# Substitutions in a minibinder against Hfq

This site on Hfq, an RNA-binding protein from Thermotoga maritima, mixes hydrophobic side chains with polar groups across a helix, strands and loops. A binder must cover the greasy surface while replacing the hydrogen bonds that buried polar atoms would otherwise make with water.

Target sequence: MALAEKFNLQDRFLNHLRVNKIEVKVYLVNGFQTKGFIRSFDSYTVLLESGNQQSLIYKHAISTIIPSSYVMLMPKKQETAQEAETSENEGS

Starting 93-residue minibinder: SDEYEWEYKLLWKLGDVEFKTAEEVLNALKMVAKKENEKRVLRAIGNFVLYVIEEEPTEKTIKKALEIIELLGKKDKKIGKKIFKRLIKILNN

Predicted starting complex, target first:
């Protein structure tokens, strides 16, 4: 049973960013920030690649991760097609 | 700009907590919803609630989800209505 895996929001978020190659900005708790692509992660660390350099960053050092494009955490539904119809058909 | 900053801060903080059950996640979301008035955060809370229900729709989780949705609606009627409609769709499969 994978209930704990279903509610590991950090891991789902990180995996989505990694698989879809979404560039991120990582804000550290000390106020510094860096950007790059997530190459791998585990329970304690995130491996961030920026150009030819890689940084292994402890999750505890991260205050937030801001993706370059919006990441929706909900499963997809047919809302995209419906939203397009709704915006086209505002006058109804 | 920082339009989604609160949403991602909420996600990161929730993910840092080791939740054992869907009910624990919903309890945390309710506590955040009580304090927050920023529409982007309210929307994020609603989306997280729907995610939990889609994974574990039980009598207890649905009751807590409805409590959270009611609270969201008191703070922003459009957000509350949208999240409620989506909850009903999930429950009707």
């Amino acid at each position: 049973m994978a209930l704990a895996e279903k509610f590991n929001l950090q891991d789902r978020f990180l995996n989505h960013l990694r698989v879809n190659k979404i560039e991120v900005k990582v804000y550290l708790v000390n106020g510094f920030q860096t950007k790059g692509f997530i190459r791998s992660f585990d329970s304690y660390t995130v491996l961030l690649e920026s150009g030819n350099q890689q940084s292994l960053i402890y999750k505890h050092a991260i205050s937030t991760i801001i993706p370059s494009s919006y990441v929706m955490l909900m499963p997809k539904k047919q809302e995209t097609a419906q939203e397009a119809e709704t915006s086209e058909n505002e006058g109804s | 700009s920082d339009e989604y900053e609160w949403e991602y801060k909420l996600l990161w903080k929730l993910g840092d907590v080791e939740f054992k059950t869907a009910e624990e996640v919903l309890n945390a979301l309710k506590m955040v919803a009580k304090k927050e008035n920023e529409k982007r955060v309210l929307r994020a809370i609603g989306n997280f609630v729907l995610y939990v229900i889609e994974e574990e729709p039980t009598e207890k989780t649905i009751k807590k989800a409805l409590e959270i949705i009611e609270l969201l609606g008191k703070k922003d009627k459009k957000i509350g209505k949208k999240i409620f409609k989506r909850l009903i769709k999930i429950l009707n499969n």

Every structure here, like every gain or loss in binding, is a computational estimate rather than a measurement. Each candidate is built on and compared with the current lead, initially the starting design.

## Candidate 1: E5D, K9R, E38D, K60E

In binder helix 1, E5 grazes target I66 and K9 rests against target T64. The binder's E38 (loop) and K60 (helix 4) make no lasting contact.

Predicted binding is much stronger, and this becomes the current lead. D5 packs against target I66, R9 keeps the T64 contact, and the pose shifts, bringing binder E18 and K20 onto target K6. The new seating may help, but no single substitution can take credit.

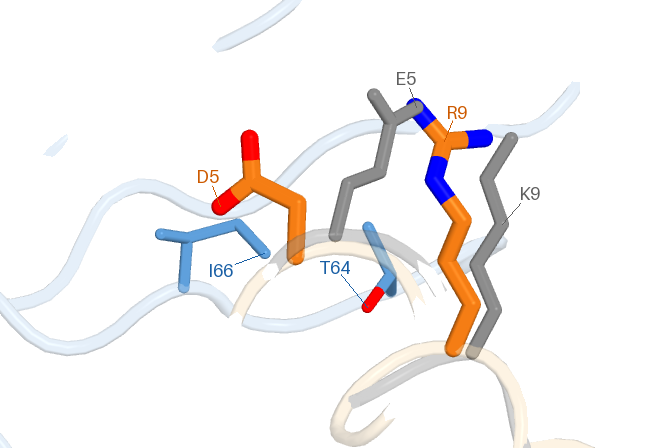
K9R and E5D, with old side chains in gray, new ones in orange, and target T64 and I66 in blue. Each close-up shows one of several predicted models, with close polar atoms joined by dashes; the text goes by what most predictions agree on, which may be fewer bonds.

## Candidate 2: E7I, W12F

In helix 1, E7 touches target L73. W12 nestles among target Q10, L14, K59, I62, T64 and I65, hydrogen-bonding to the I62 backbone.

The pair underperforms badly in silico and is dropped. No reliable pose emerges, plausibly because phenylalanine is smaller than tryptophan and lacks its NH donor, though E7I may contribute.

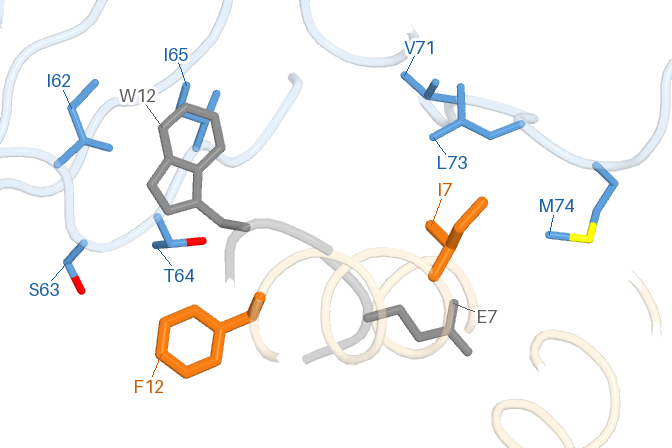
W12F and E7I, with target residues including I62, I65 and L73.

## Candidate 3: E24D

E24, in helix 2, has no stable target partner.

Predicted binding is much weaker, so E24 stays. Aspartate makes no contact either, while binder F19 loses its backbone hydrogen bond with target F7. Local contacts do not explain this result.

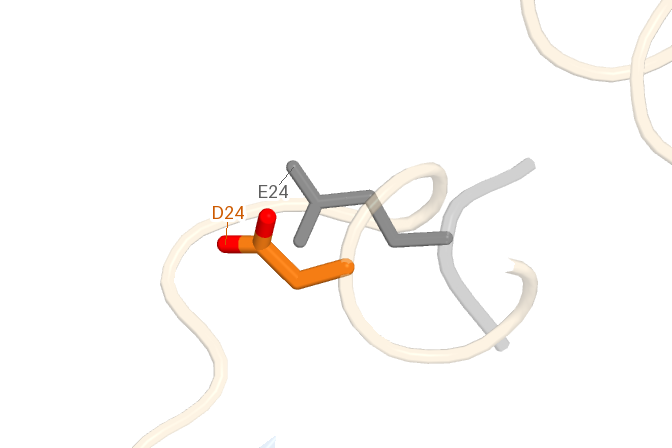
E24D, with no target residue near enough to draw.

## Candidate 4: G15Y, V17L, V25W, E55Y

Loop residues G15 and V17 skim the target around N8. V25 (helix 2) contacts target F7 and L9, while E55 (helix 3) meets target K76 and hydrogen-bonds to the K77 backbone.

By the model, this candidate is far less likely to bind, and it is discarded. It finds no convincing pose, perhaps because the larger side chains crowd the interface.

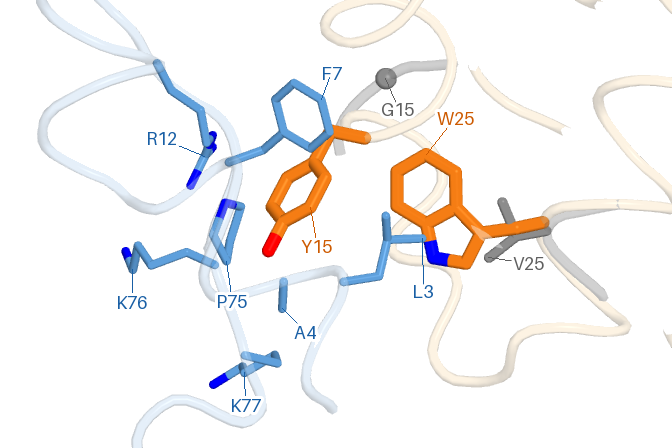
G15Y and V25W, with the old binder laid onto the new pose and target residues including F7 and R12.

## Candidate 5: V52W

V52, in helix 3, touches target M74.

The substitution outperforms the current lead in silico and is carried forward. W52 keeps that contact and also reaches target F7 and L9. Its broad ring probably bridges hydrophobic groups that valine cannot span.

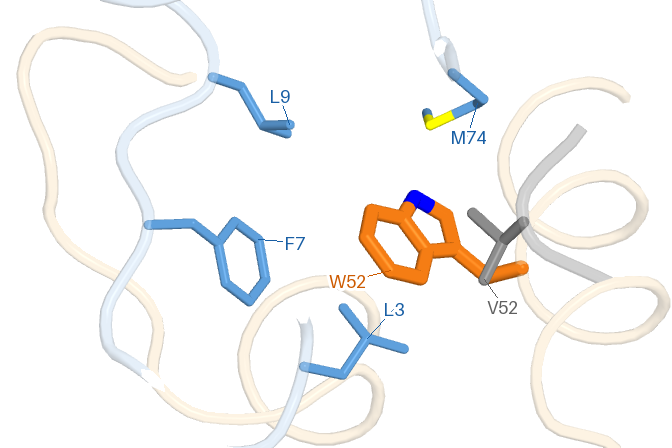
V52W with target L3, F7, L9 and M74.

## Candidate 6: D5L, Y51F

D5 lies against target I66, and Y51, in helix 3, against target M74.

Predicted binding is stronger, so both substitutions join the current lead. F51 retains the M74 contact, L5 only brushes I66, and binder R9 gains packing and a backbone hydrogen bond at target S63. This comparison alone cannot separate the two substitutions.

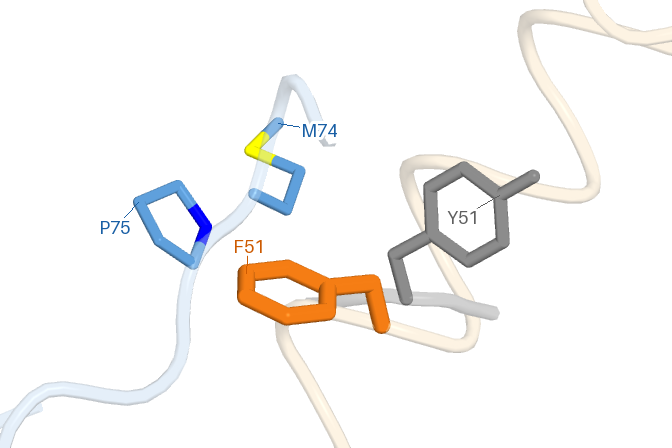
Y51F with target M74 and P75.

## Candidate 7: L11M, V17L, A22I, V25Q

L11, in helix 1, contacts target L9, Q10, F13 and L73, and V17 skims target F7 to L9. In helix 2, A22 has no steady partner and V25 touches target F7.

This set falls far short in silico and is rejected, with no dependable pose. Disturbed packing at position 11, or a polar glutamine facing target F7, could be responsible.

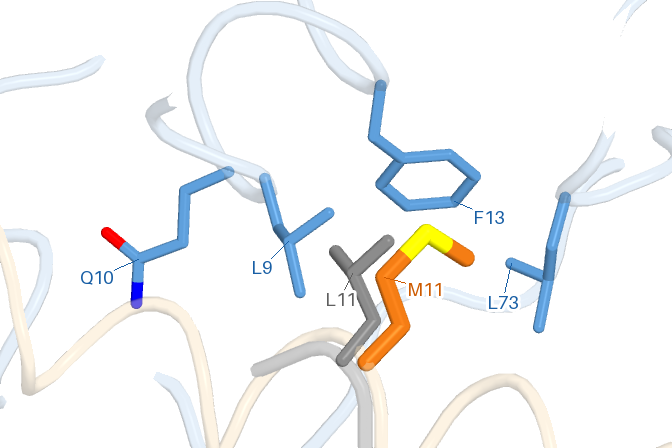
L11M with target L9, Q10, F13 and L73.

## Candidate 8: L5D

This substitution restores aspartate where L5 lightly touches target I66.

Predicted binding weakens sharply, and L5 is kept. D5 packs against I66, but binder R9 loses its hold on target S63 and T64. Leucine therefore probably drives the gain in candidate 6, perhaps by helping position R9 one helical turn away.

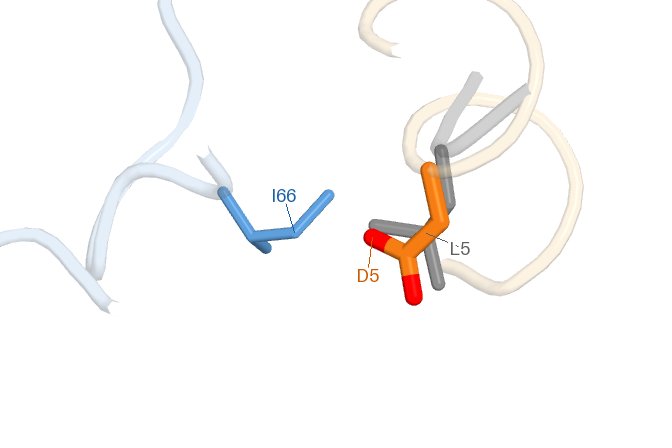
L5D with target I66.

## Candidate 9: V17N, E18F

Loop residues V17 and E18 make glancing contacts along target K6 to L9.

The model rates this pair much less likely to bind, and neither is retained. F18 meets target A4 in a shifted pose that engages the target's C-terminal tail but separates binder R9 from target S63 and T64. The new contacts apparently fail to compensate.

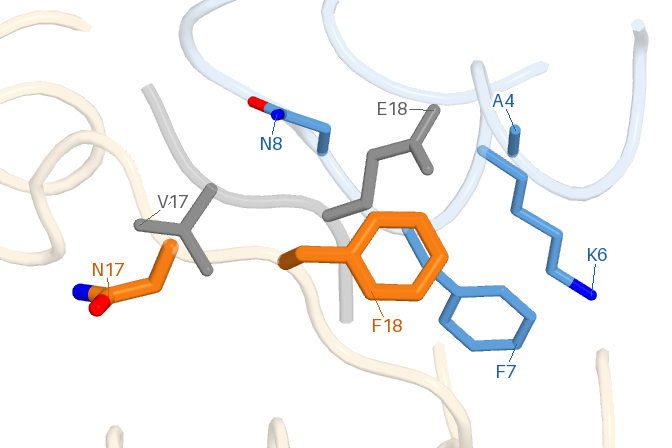
E18F and V17N with target A4, K6, F7 and N8.

## Candidate 10: Y8F, L11V

Y8, in helix 1, sits against target F13, I66, P67, V71 and L73 and hydrogen-bonds to the V71 backbone. L11 shares target F13 and L73.

Predicted binding is far weaker, leaving the current lead in place. No trustworthy pose forms. Removing the tyrosine hydroxyl and shortening the leucine probably cost a hydrogen bond and packing, in unknown proportions.

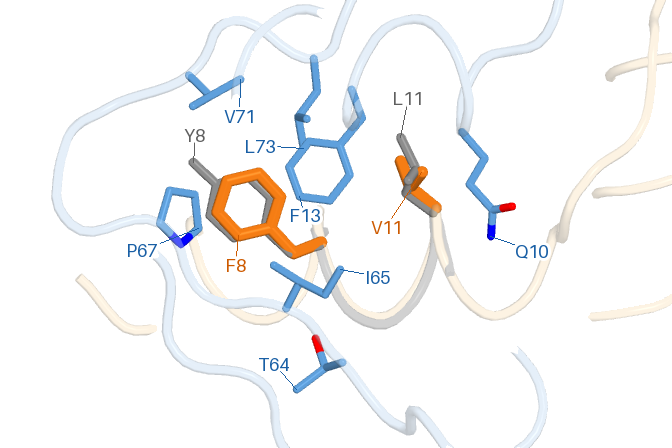
Y8F and L11V, with target residues including F13, V71 and L73.

## Candidate 11: W12H, D16S, K20S, T21M

W12 now hydrogen-bonds to the target backbone at K59 and I62. In the binder loop, D16 hydrogen-bonds to target N8 and S43, K20 touches target K6, and T21 grazes target F7.

The combination underperforms heavily in silico and is set aside, lacking a credible pose. The serines remove like-charge pairings with target D11 and K6, but lost packing and hydrogen bonds may outweigh that relief.

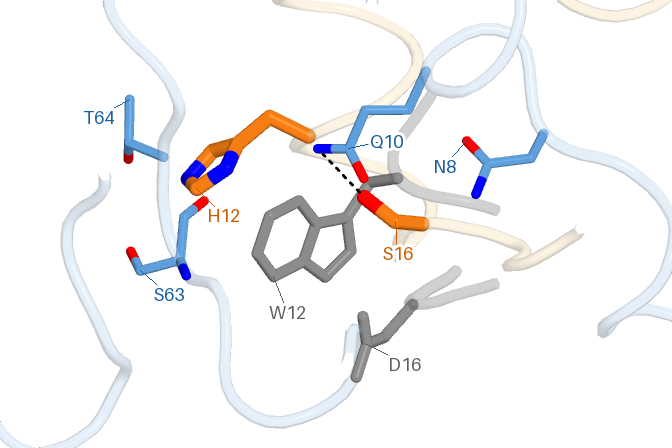
W12H and D16S, with the old binder laid onto the new pose and target N8, Q10, S63 and T64.

## Candidate 12: W52V

Valine returns where W52 now spans target L3, F7 and M74.

Binding becomes far less likely by the model, so W52 remains. The lack of a reliable pose supports a bridging role for the ring. Earlier designs dock with valine, so its cost seems to depend on the surrounding sequence.

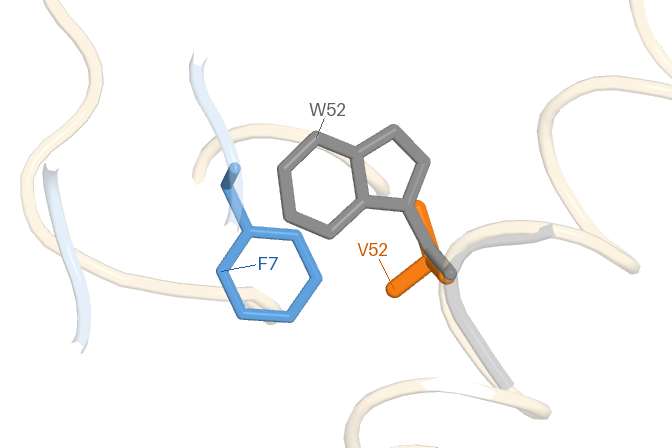
W52V, with the old binder laid onto the new pose and target F7.

## Candidate 13: F51M

F51 rests on target M74.

Predicted binding is weaker, and phenylalanine stays. M51 touches both target L73 and M74, yet binder R9 loses target S63. A rigid ring may seat the binder better than a flexible chain.

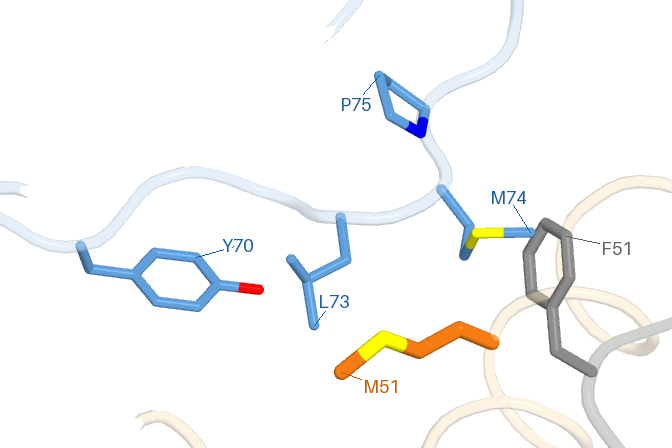
F51M with target Y70, L73, M74 and P75.

## Candidate 14: V17M

V17 lightly contacts target F7, N8 and L9.

In silico, methionine underperforms by a wide margin and is not adopted. It skims the same residues, while binder R9 and W12 lose hydrogen bonds to target S63 and K59, respectively. Branched valine may help shape the loop, though the contacts leave this uncertain.

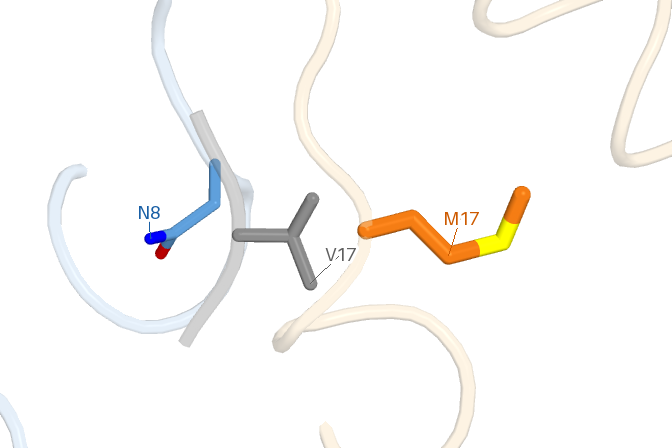
V17M with target N8.

## Candidate 15: E7F, Y8S, G15S, F48W

E7 grazes target L73, Y8 covers the patch around target F13, and G15 skims target N8 and Q10. F48, in helix 3, contacts target M74.

Much weaker predicted binding rules this set out. No clear pose is found. Losing the Y8 ring is a plausible cause, although the other substitutions may matter.

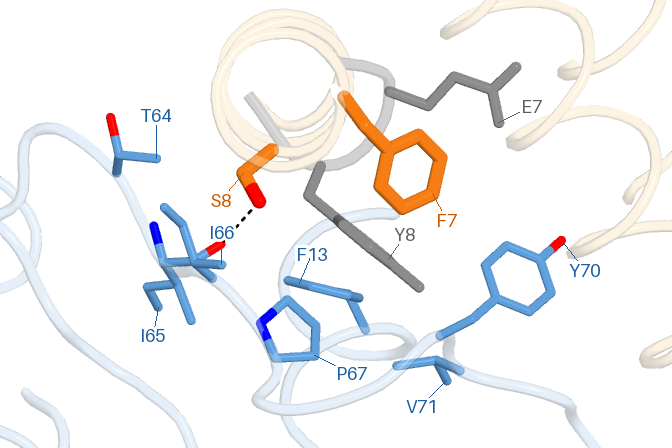
Y8S and E7F, with target residues including F13, I66, P67 and V71.

## Candidate 16: L14V

The binder's L14, in helix 1, just reaches target L9.

The candidate is much less likely to bind by the model, so leucine is retained. V14 has no steady contact, and binder R9 and D16 lose packing against target S63 and S43, respectively. Valine's shorter reach and lower helix propensity may both contribute.

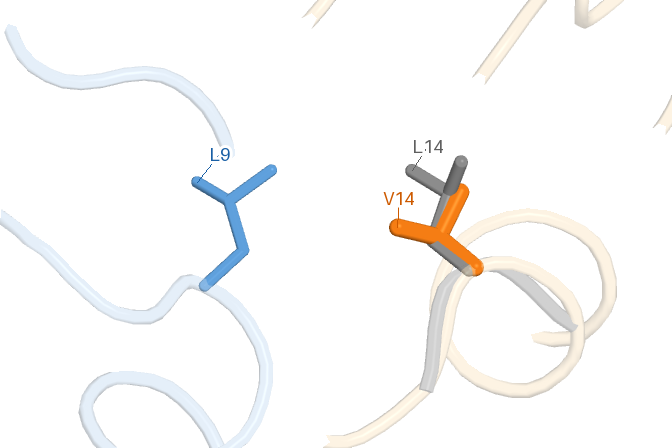
L14V with target L9.

## Candidate 17: W12Q, D16H, F51M, E55I

W12 fills the pocket around target I62, D16 hydrogen-bonds to target N8 and S43, and F51 touches target M74. E55 now has no stable partner.

Predicted binding is far weaker, and the current lead stands. No pose is assigned with confidence. As in the other W12 replacements, lost pocket packing is a likely cause, but accompanying substitutions prevent a firm assignment.

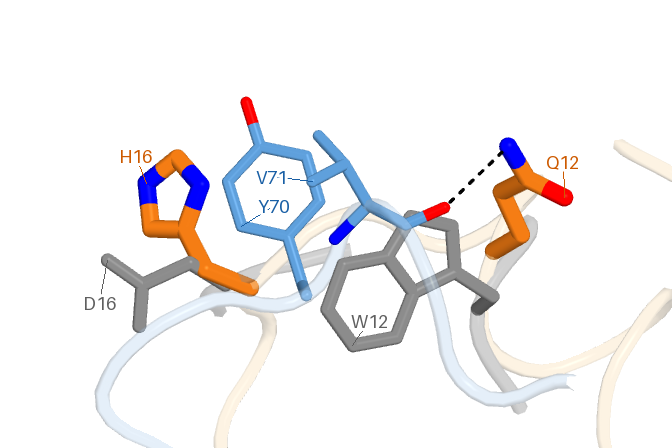
W12Q and D16H, with the old binder laid onto the new pose and target Y70 and V71.

## What this target wants from a binder

Candidate 6 is the best design overall, carrying E5L, K9R, E38D, Y51F, V52W and K60E. It far outperforms the start in silico, with a confidently modelled interface.

Final sequence: SDEYLWEYRLLWKLGDVEFKTAEEVLNALKMVAKKENDKRVLRAIGNFVLFWIEEEPTEETIKKALEIIELLGKKDKKIGKKIFKRLIKILNN

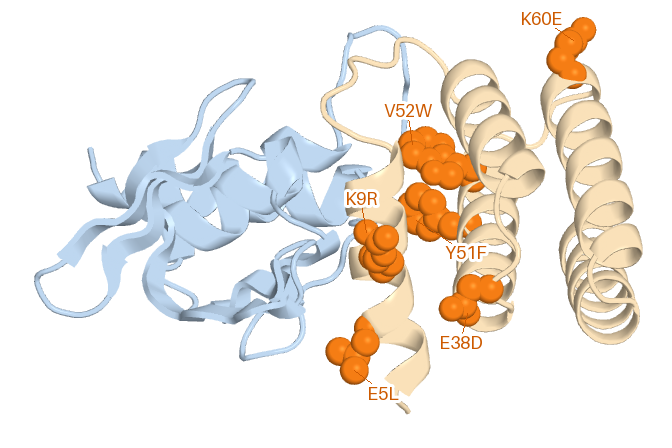
The final complex, with the target pale blue, the binder pale orange, and side chains that differ from the start as orange spheres.

The predictions favor aromatics in binder helix 1 that both pack and hydrogen-bond to the target backbone: Y8 at target V71, and W12 at target K59 and I62. Beside them, aliphatic L11 covers target F13 and L73, and long R9 reaches target S63 and T64. In the binder loop, D16 supplies polar contacts and F19 pairs its backbone with target F7. Helix 3 presents aromatic F48, F51 and W52 to target M74, with W52 extending to target L3 and F7.

Single substitutions support keeping binder F51 and W52, and also L5, L14, V17 and E24, despite their faint or absent contacts. The case for Y8, L11 and W12 rests on contacts and combined substitutions. The predictions disfavor shrinking the aromatic anchors, enlarging the loop residue at position 17, and gaining peripheral contacts at the expense of the binder's hold on target S63 and T64.